The site on this target, a DUF1659 domain-containing protein from Lactobacillaceae, poses a mixed chemical problem. One face of a helix presents greasy side chains (F42, V45, L46, L49) interrupted by polar ones (Q38, D48, S50). Beside it, strands contribute W5, Y12, F27 and the positively charged R25, and a loop running from N29 to V34 offers both exposed backbone and small hydrophobic side chains. A binder has to bury the grease, satisfy the polar groups around it, and avoid placing unpaired charge where there is no water to soften it.

Target sequence: MKKTWIKANATYTMVGAGHEKGLRRNFTNVVEDVSDEQLTKFGAVLADLSGDSFEKVVVNNATIIAE

The starting binder is a nanobody, numbered sequentially along the chain shown.

Starting binder sequence: QVQLQESGGGLVQAGGSLRLSCAASGSSISNYNQGWYRQAPGKEREFVAGIYGDGSTRYADSVKGRFTISRDNAKNTVYLQMNSLKPEDTAVYYCAVGVEGIFRFSEDDEDYYLYWGQGTQVTVSS

Backbone model:
Amino acid sequence: MKKTWIKANATYTMVGAGHEKGLRRNFTNVVEDVSDEQLTKFGAVLADLSGDSFEKVVVNNATIIAE
Amino acid sequence: QVQLQESGGGLVQAGGSLRLSCAASGSSISNYNQGWYRQAPGKEREFVAGIYGDGSTRYADSVKGRFTISRDNAKNTVYLQMNSLKPEDTAVYYCAVGVEGIFRFSEDDEDYYLYWGQGTQVTVSS
């Protein structure tokens, strides 16, 4: 039984004027062992560049389990 | 939201020079990476040059020795000096801002760049 991580994405929800319910931005090719601190720092960059507030991020990982 | 405005494009004869400017507003660009991309008709957008937060630069092989990227942090502006222009340099040139991130790709991958300008046309006649 062999586990192999394939890929990850991160979906950020940003809130601000014109999207108070949230605007989602999806980022592919996220590194395998992305930390909470890295994710939070990237959210702060998005907030600075967009003028919105970082609300949350969802990280999805894909892993193969094979014989 | 950060906004990027390119200027300085136009028509120039082969062998000539142009200087493109990319003025940023809404955020300071000094701590981020900026790049220039270009897209010729019927082709995919391709990397031209990048300047990084530490001031280091990278160039596509096709423009090395002819193009120079620079940044003036006081003016919040990135420049692309284009010398010895060739007809194959004809394209719409885009500036973009990117950041070190959470990603596996390199800074010459266009997915690395988060915000883009609207582009400026450069036409090099033979």

Its third CDR loop does most of the work. Binder I102 and F103 sit against the hydrophobic patch around target F42, binder L114 and Y115 cover the area near target R25, and binder R104 lies over the N29–V31 loop. The first CDR adds S27 and Y32 near target D48, while the framework residues Q1 and V2 pair through their backbones with target S50 and L49. Every structure and every outcome described here is calculated by computer; none has been measured. Each mutant is compared with the reference, the best design up to that point.

### Mutant 1: positions 27 and 114

The substitutions are S to H at position 27 and L to M at position 114. The double mutant comes out behind the reference in the prediction, so the reference stays unchanged. In the reference, binder S27 hydrogen-bonds to target D48, while L114 hydrogen-bonds through its backbone to target R25 and covers F27 and F42 with its side chain. The new side chains are not placed reliably, so their contacts cannot be described. Nor can the loss be assigned to either substitution.

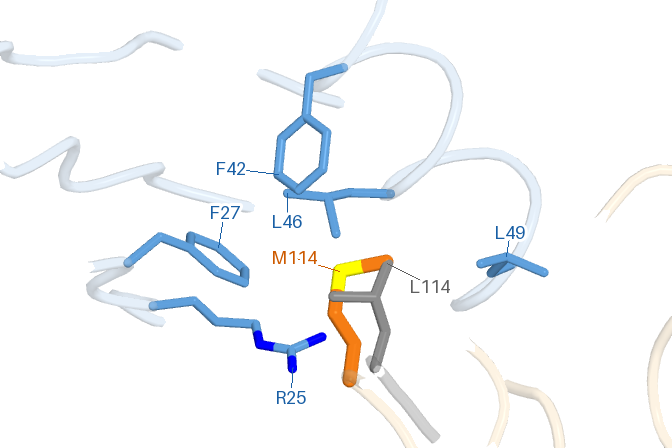
Close-up of L to M at position 114, with the old side chain in gray, the new one in orange and target residues R25, F27, F42, L46 and L49 in blue. The close-ups each come from a single predicted structure, whose polar contacts are dashed; only those that persist from model to model count as bonds in the text.

### Mutant 2: position 32

Y to V at position 32 is predicted to be tolerated: computed binding stays about level, and the reference is kept. Binder Y32 rests on target V45 and L49 and hydrogen-bonds to D48. The smaller valine only grazes V45 and L49 and, having no polar group, cannot replace the hydrogen bond. Binder L114 also loses its backbone hydrogen bond to target R25 and its contact with F42. The contacts would suggest a cost, and they do not explain why the prediction shows none.

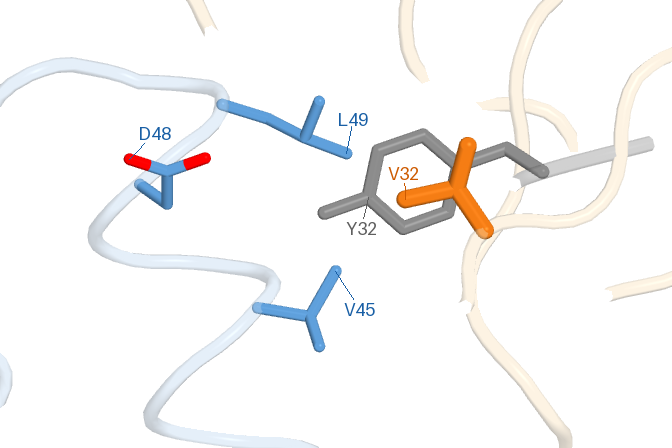
Close-up of Y to V at position 32, near target residues V45, D48 and L49.

### Mutant 3: position 26

With G to V at position 26, predicted affinity is essentially unchanged, and the reference stands. Binder G26 has no steady contact with the target, and the valine gains only a marginal touch on L49. Meanwhile, the hydrogen bonds from binder S27 to D48 and from the L114 backbone to R25 disappear. Perhaps neither bond counts for much in the prediction.

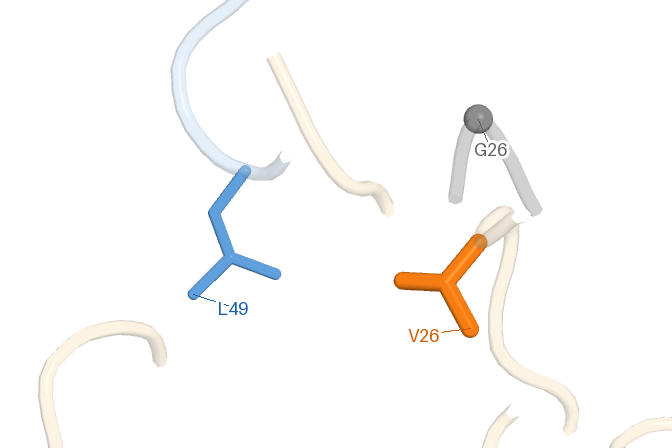
Close-up of G to V at position 26, with the old binder laid onto the new pose beside target L49.

### Mutant 4: positions 102 and 103

I to S at position 102 and F to N at position 103 together make computed binding go down, and the reference is retained. Binder I102 is buried among target V30, V34, Q38, L39 and F42, and its backbone pairs with that of V31. Its neighbour F103 covers F27, V30 and F42. The model does not settle on a dependable position for either replacement. A likely reason for the loss is that two small polar side chains cannot fill a pocket lined mostly with grease, though the pair leaves their shares unresolved.

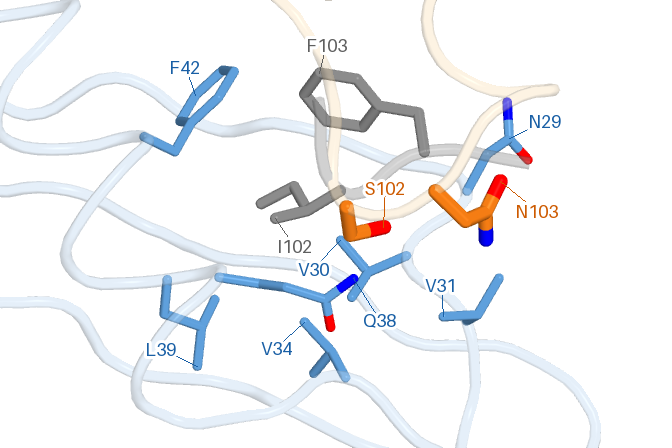
Close-up of I to S at position 102 and F to N at position 103, around target N29, V30, V31, V34, Q38, L39 and F42.

### Mutant 5: position 104

R to G at position 104 is predicted to be tolerated, with no real movement either way; the reference does not change. Binder R104 lies over target W5, V30 and V31, and its backbone pairs with that of N29. Glycine gives up all the side-chain contacts but keeps the backbone pairing. This suggests that the arginine side chain adds little here.

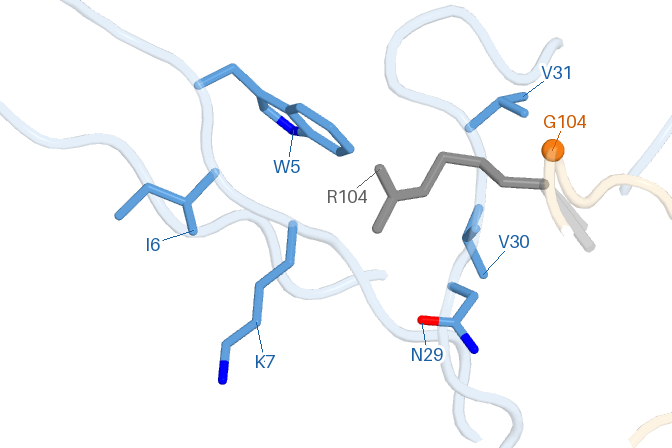
Close-up of R to G at position 104, near target W5, I6, K7, N29, V30 and V31.

### Mutant 6: positions 27 and 114

This mutant combines S to H at position 27 with L to Y at position 114. Its predicted affinity is lower, and the reference is kept. The contacts at stake are the hydrogen bond from binder S27 to target D48 and the cover that L114 gives F27 and F42, along with its backbone bond to R25. Neither new side chain has a trustworthy placement. Tyrosine is bulkier and more polar than leucine, which may fit this greasy spot poorly, but the histidine could equally be at fault.

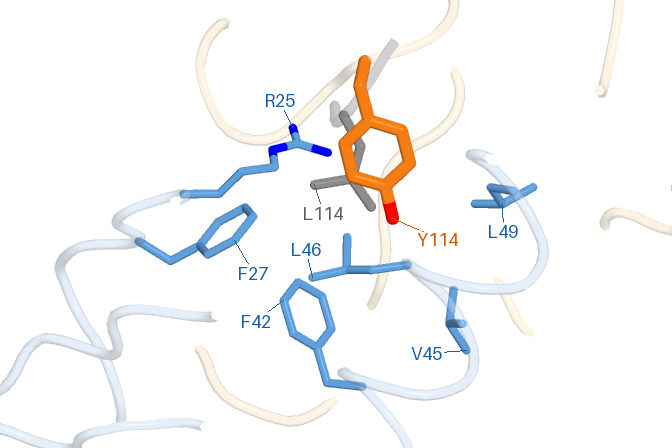
Close-up of L to Y at position 114, near target R25, F27, F42, V45, L46 and L49.

### Mutant 7: positions 101 and 115

G to D at position 101 and Y to S at position 115 are jointly predicted to be damaging, so neither is carried forward. Binder G101 only brushes target F42. Binder Y115 does more, hydrogen-bonding to R25 and resting on L49 and S50. The modelled positions of the new residues are too uncertain to read. Serine is too small to cover what the tyrosine covers, a plausible cause, although the added aspartate charge may also contribute.

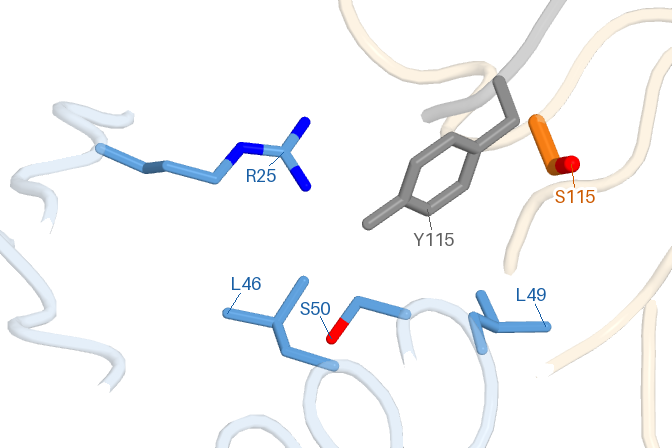
Close-up of Y to S at position 115, near target R25, L46, L49 and S50.

### Mutant 8: position 104

R to I at position 104 leaves computed binding about where it was, and the reference remains. Where binder R104 reaches target W5, V30 and V31, isoleucine rests on N29 and V31 instead. The backbone pairing with N29 survives. Exchanging a charged side chain for a greasy one appears to matter little at this position.

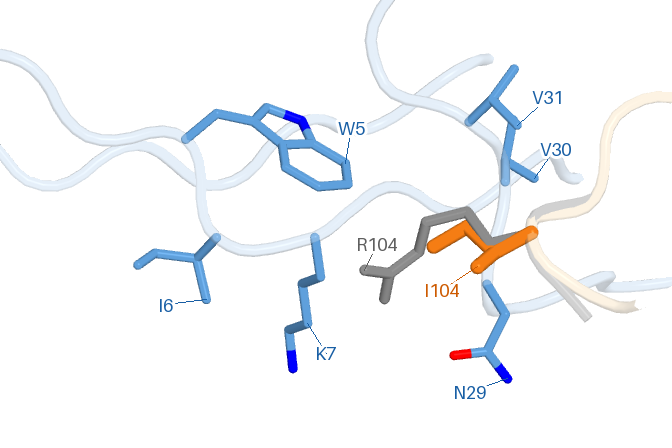
Close-up of R to I at position 104, near target W5, I6, K7, N29, V30 and V31.

### Mutant 9: positions 102 and 115

I to R at position 102 and Y to E at position 115 come out behind in the prediction, and the reference holds. Binder I102 fills the space between target V30, V34, Q38, L39 and F42, and Y115 meets R25, L49 and S50. No reliable contacts can be read for the arginine or the glutamate. Burying a positive charge among hydrophobic residues is probably costly, but the two effects are not separated.

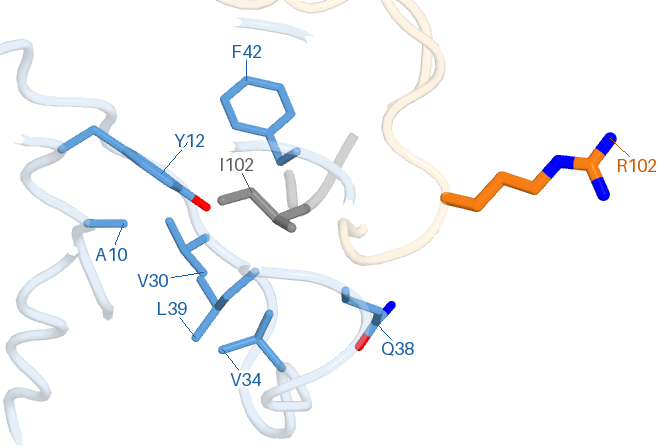
Close-up of I to R at position 102, laid onto the earlier design's pose near target A10, Y12, V30, V34, Q38, L39 and F42.

### Mutant 10: positions 102 and 103

The substitutions I to V at position 102 and F to L at position 103 are together predicted to be tolerated, without a gain that would displace the reference. Valine keeps the backbone pairing with target V31 and the contacts with V34, Q38, L39 and F42, losing only V30. Leucine still covers F27 and F42, but it too leaves V30. Binder Y115 also loses its contact with S50. The hydrophobic character of both positions is preserved, which may be why little changes.

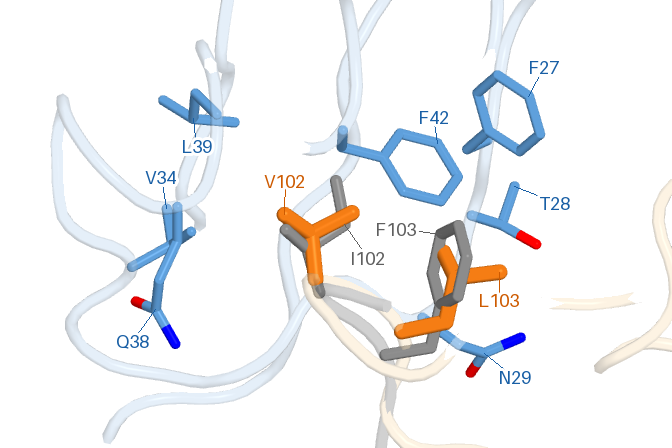
Close-up of I to V at position 102 and F to L at position 103, near target F27, T28, N29, V34, Q38, L39 and F42.

### Mutant 11: positions 103 and 115

For F to Y at position 103 with Y to R at position 115, predicted affinity decreases, and the reference is unchanged. Binder F103 covers target F27, V30 and F42, while Y115 bonds to R25 and rests on L49 and S50. The replacements have no well-defined contacts in the model. An arginine at 115 would bring positive charge towards the target's own R25, a possible source of repulsion, but the tyrosine at 103 cannot be cleared.

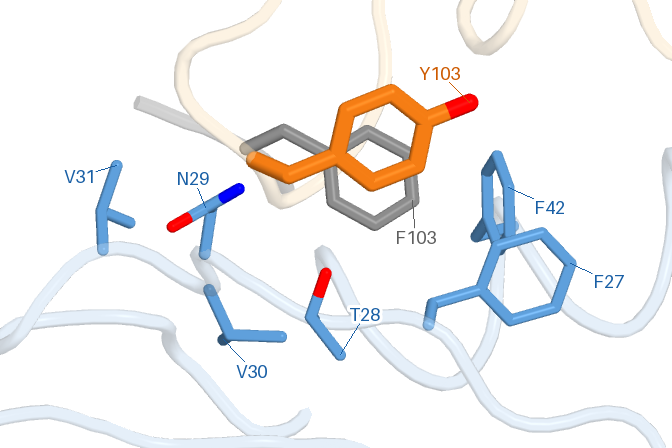
Close-up of F to Y at position 103, near target F27, T28, N29, V30, V31 and F42.

### Mutant 12: positions 103 and 105

F to L at position 103 and F to L at position 105 come out ahead in the prediction, and both are carried forward into a new reference. Leucine at 103 keeps target F27 and V30 but gives up F42, and leucine at 105 stays on N29 as the phenylalanine did. Elsewhere, binder I102 gains target Y12 and L114 loses F42. This near-even exchange does not explain the gain, which belongs to the pair.

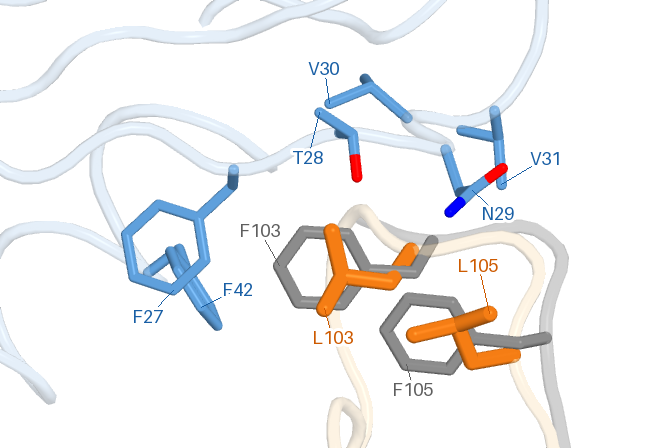
Close-up of F to L at positions 103 and 105, near target F27, T28, N29, V30, V31 and F42.

### Mutant 13: positions 27 and 32

S to R at position 27 and Y to K at position 32 make computed binding go down, so the reference keeps S27 and Y32. Those two residues both hydrogen-bond to target D48, and Y32 also covers V45 and L49. Although positive charges might be expected to suit the acidic D48, the model gives them no dependable contacts. Lysine lacks the tyrosine's aromatic ring, which may leave V45 and L49 poorly covered.

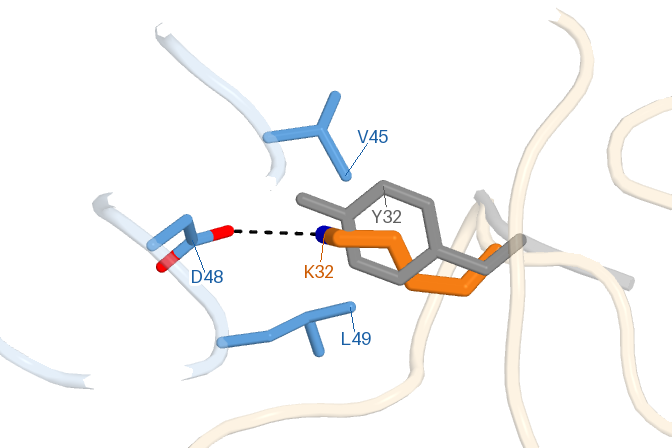
Close-up of Y to K at position 32, near target V45, D48 and L49.

### Mutant 14: position 107

E to I at position 107 is predicted to be advantageous and joins the reference. Neither the glutamate nor the isoleucine makes a steady contact with the target, so the interface itself offers no explanation. The substitution does remove one negative charge from an acidic stretch of the binder's loop, E107 to D111, and easing that crowding is one possible reason.

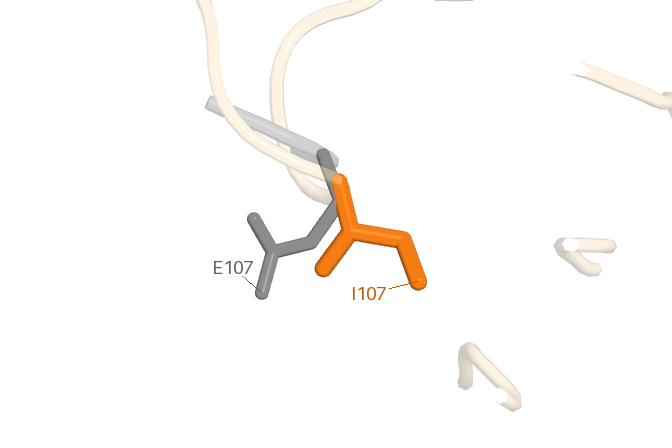
Close-up of E to I at position 107, where no target residue lies close enough to be drawn.

### Mutant 15: positions 34 and 113

With Q to L at position 34 and Y to W at position 113, predicted affinity increases again, and both substitutions enter the reference. Neither position has a steady target contact before or after. Any benefit is therefore indirect, perhaps through the binder's own packing, and the contacts cannot show which substitution supplies it.

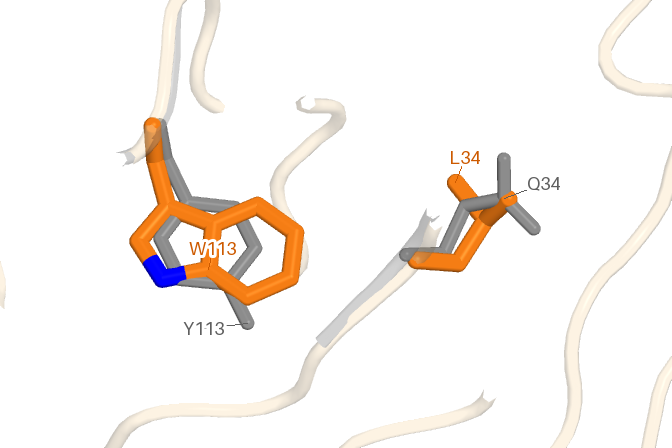
Close-up of Y to W at position 113 and Q to L at position 34, with no target residue close enough to be drawn.

### Mutant 16: positions 32 and 101

Y to N at position 32 and G to I at position 101 are predicted to be severely damaging, and the reference is retained. Asparagine barely reaches target V45 and L49, and the hydrogen bond to D48 goes. Isoleucine gains contacts with Q38, K41 and F42, and binder S27 now touches D48 and L49. Against that, I102 loses Y12, R104 loses V30 and L114 loses F42. The bulk added at 101 may disturb its neighbours, but the mixed contacts do not account for so large a drop.

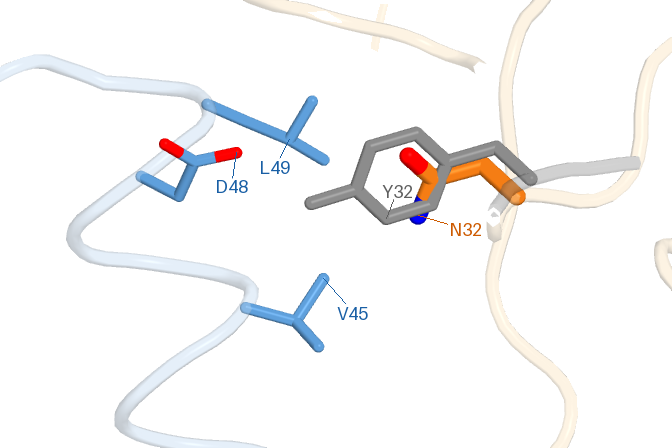
Close-up of Y to N at position 32, near target V45, D48 and L49.

### Mutant 17: positions 103 and 114

L to V at position 103 and L to R at position 114 leave the mutant far behind in the prediction, and the reference is kept. Binder L103 covers target F27 and V30. Binder L114 now touches F27, F42, L46 and L49, besides its backbone bond to R25. The new side chains cannot be placed with confidence. An arginine set among greasy residues and close to target R25 is a likely culprit, though the valine shares the mutant.

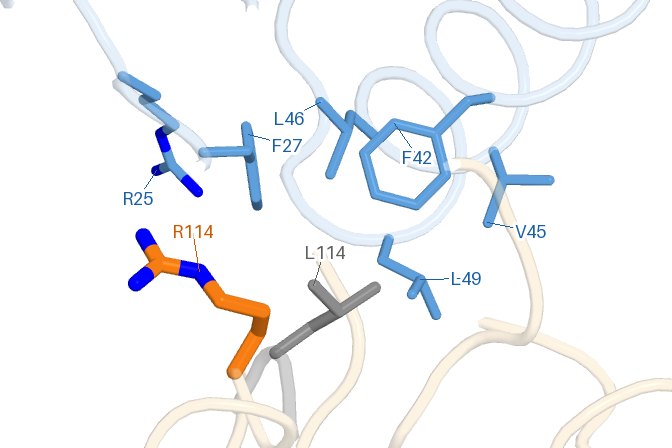
Close-up of L to R at position 114, near target R25, F27, F42, V45, L46 and L49.

### Mutant 18: position 104

R to N at position 104 is predicted to be tolerated, with computed binding about equal, so the reference keeps its arginine. The side-chain contacts with target W5, N29, V30 and V31 vanish, while the backbone pairing with N29 remains. Here too, the arginine side chain seems dispensable.

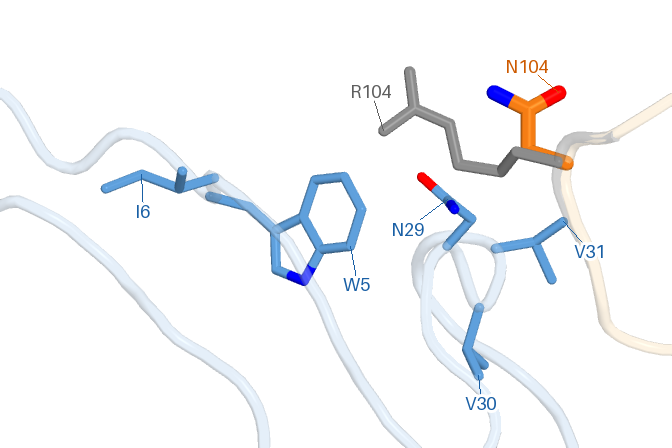
Close-up of R to N at position 104, near target W5, I6, N29, V30 and V31.

### The final design and what the site asks for

The best design is the reference after Mutant 15. It carries L at positions 34, 103 and 105, I at 107 and W at 113, and its predicted affinity is much higher than that of the starting binder. Its modelled interface earns only moderate confidence.

Final binder sequence: QVQLQESGGGLVQAGGSLRLSCAASGSSISNYNLGWYRQAPGKEREFVAGIYGDGSTRYADSVKGRFTISRDNAKNTVYLQMNSLKPEDTAVYYCAVGVEGILRLSIDDEDYWLYWGQGTQVTVSS

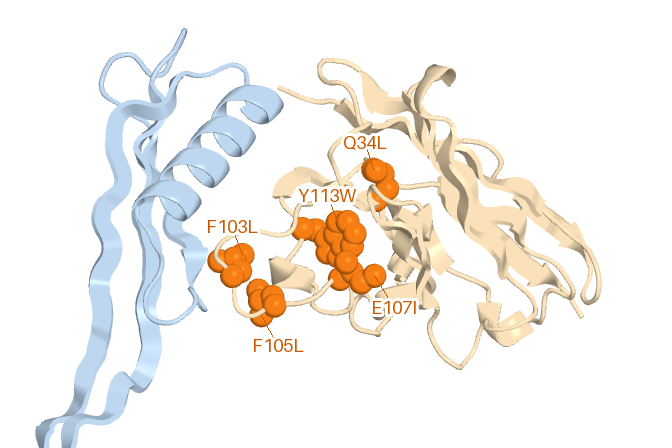
The whole final complex, with the target in pale blue, the binder in pale orange and the side chains that differ from the start as orange spheres.

The predictions favor a hydrophobic core in the binder's third CDR loop. Position 102 wants a greasy, branched side chain: isoleucine serves, valine is tolerated beside leucine at 103, and the mutants with serine or arginine fall behind. Position 103 accepts phenylalanine or leucine, while asparagine, tyrosine and valine appear only in losing pairs. Leucine at 114 is best left alone, since methionine, tyrosine and arginine all accompany losses, the arginine a large one. Tyrosine at 115 suits the mixed surroundings of target R25 and L49; serine, glutamate and arginine each occur in weaker mutants. Because all these losses come from double substitutions, they are warnings rather than proofs.

Other positions are more forgiving or less clear. At 104 the side chain is nearly free, as glycine, isoleucine and asparagine all preserve the backbone pairing with target N29 and the predicted affinity. Tyrosine at 32 can become valine at no predicted cost, but lysine and asparagine appear in losing pairs. Glycine at 101 is prudently kept, and position 27 remains unresolved. Finally, the gains at 107 and at the pair 34 and 113 arise away from the target, so the predictions also favor attention to residues that support the loop without touching the site. What they most consistently advise against is putting charge or small polar groups into the greasy centre around target F42.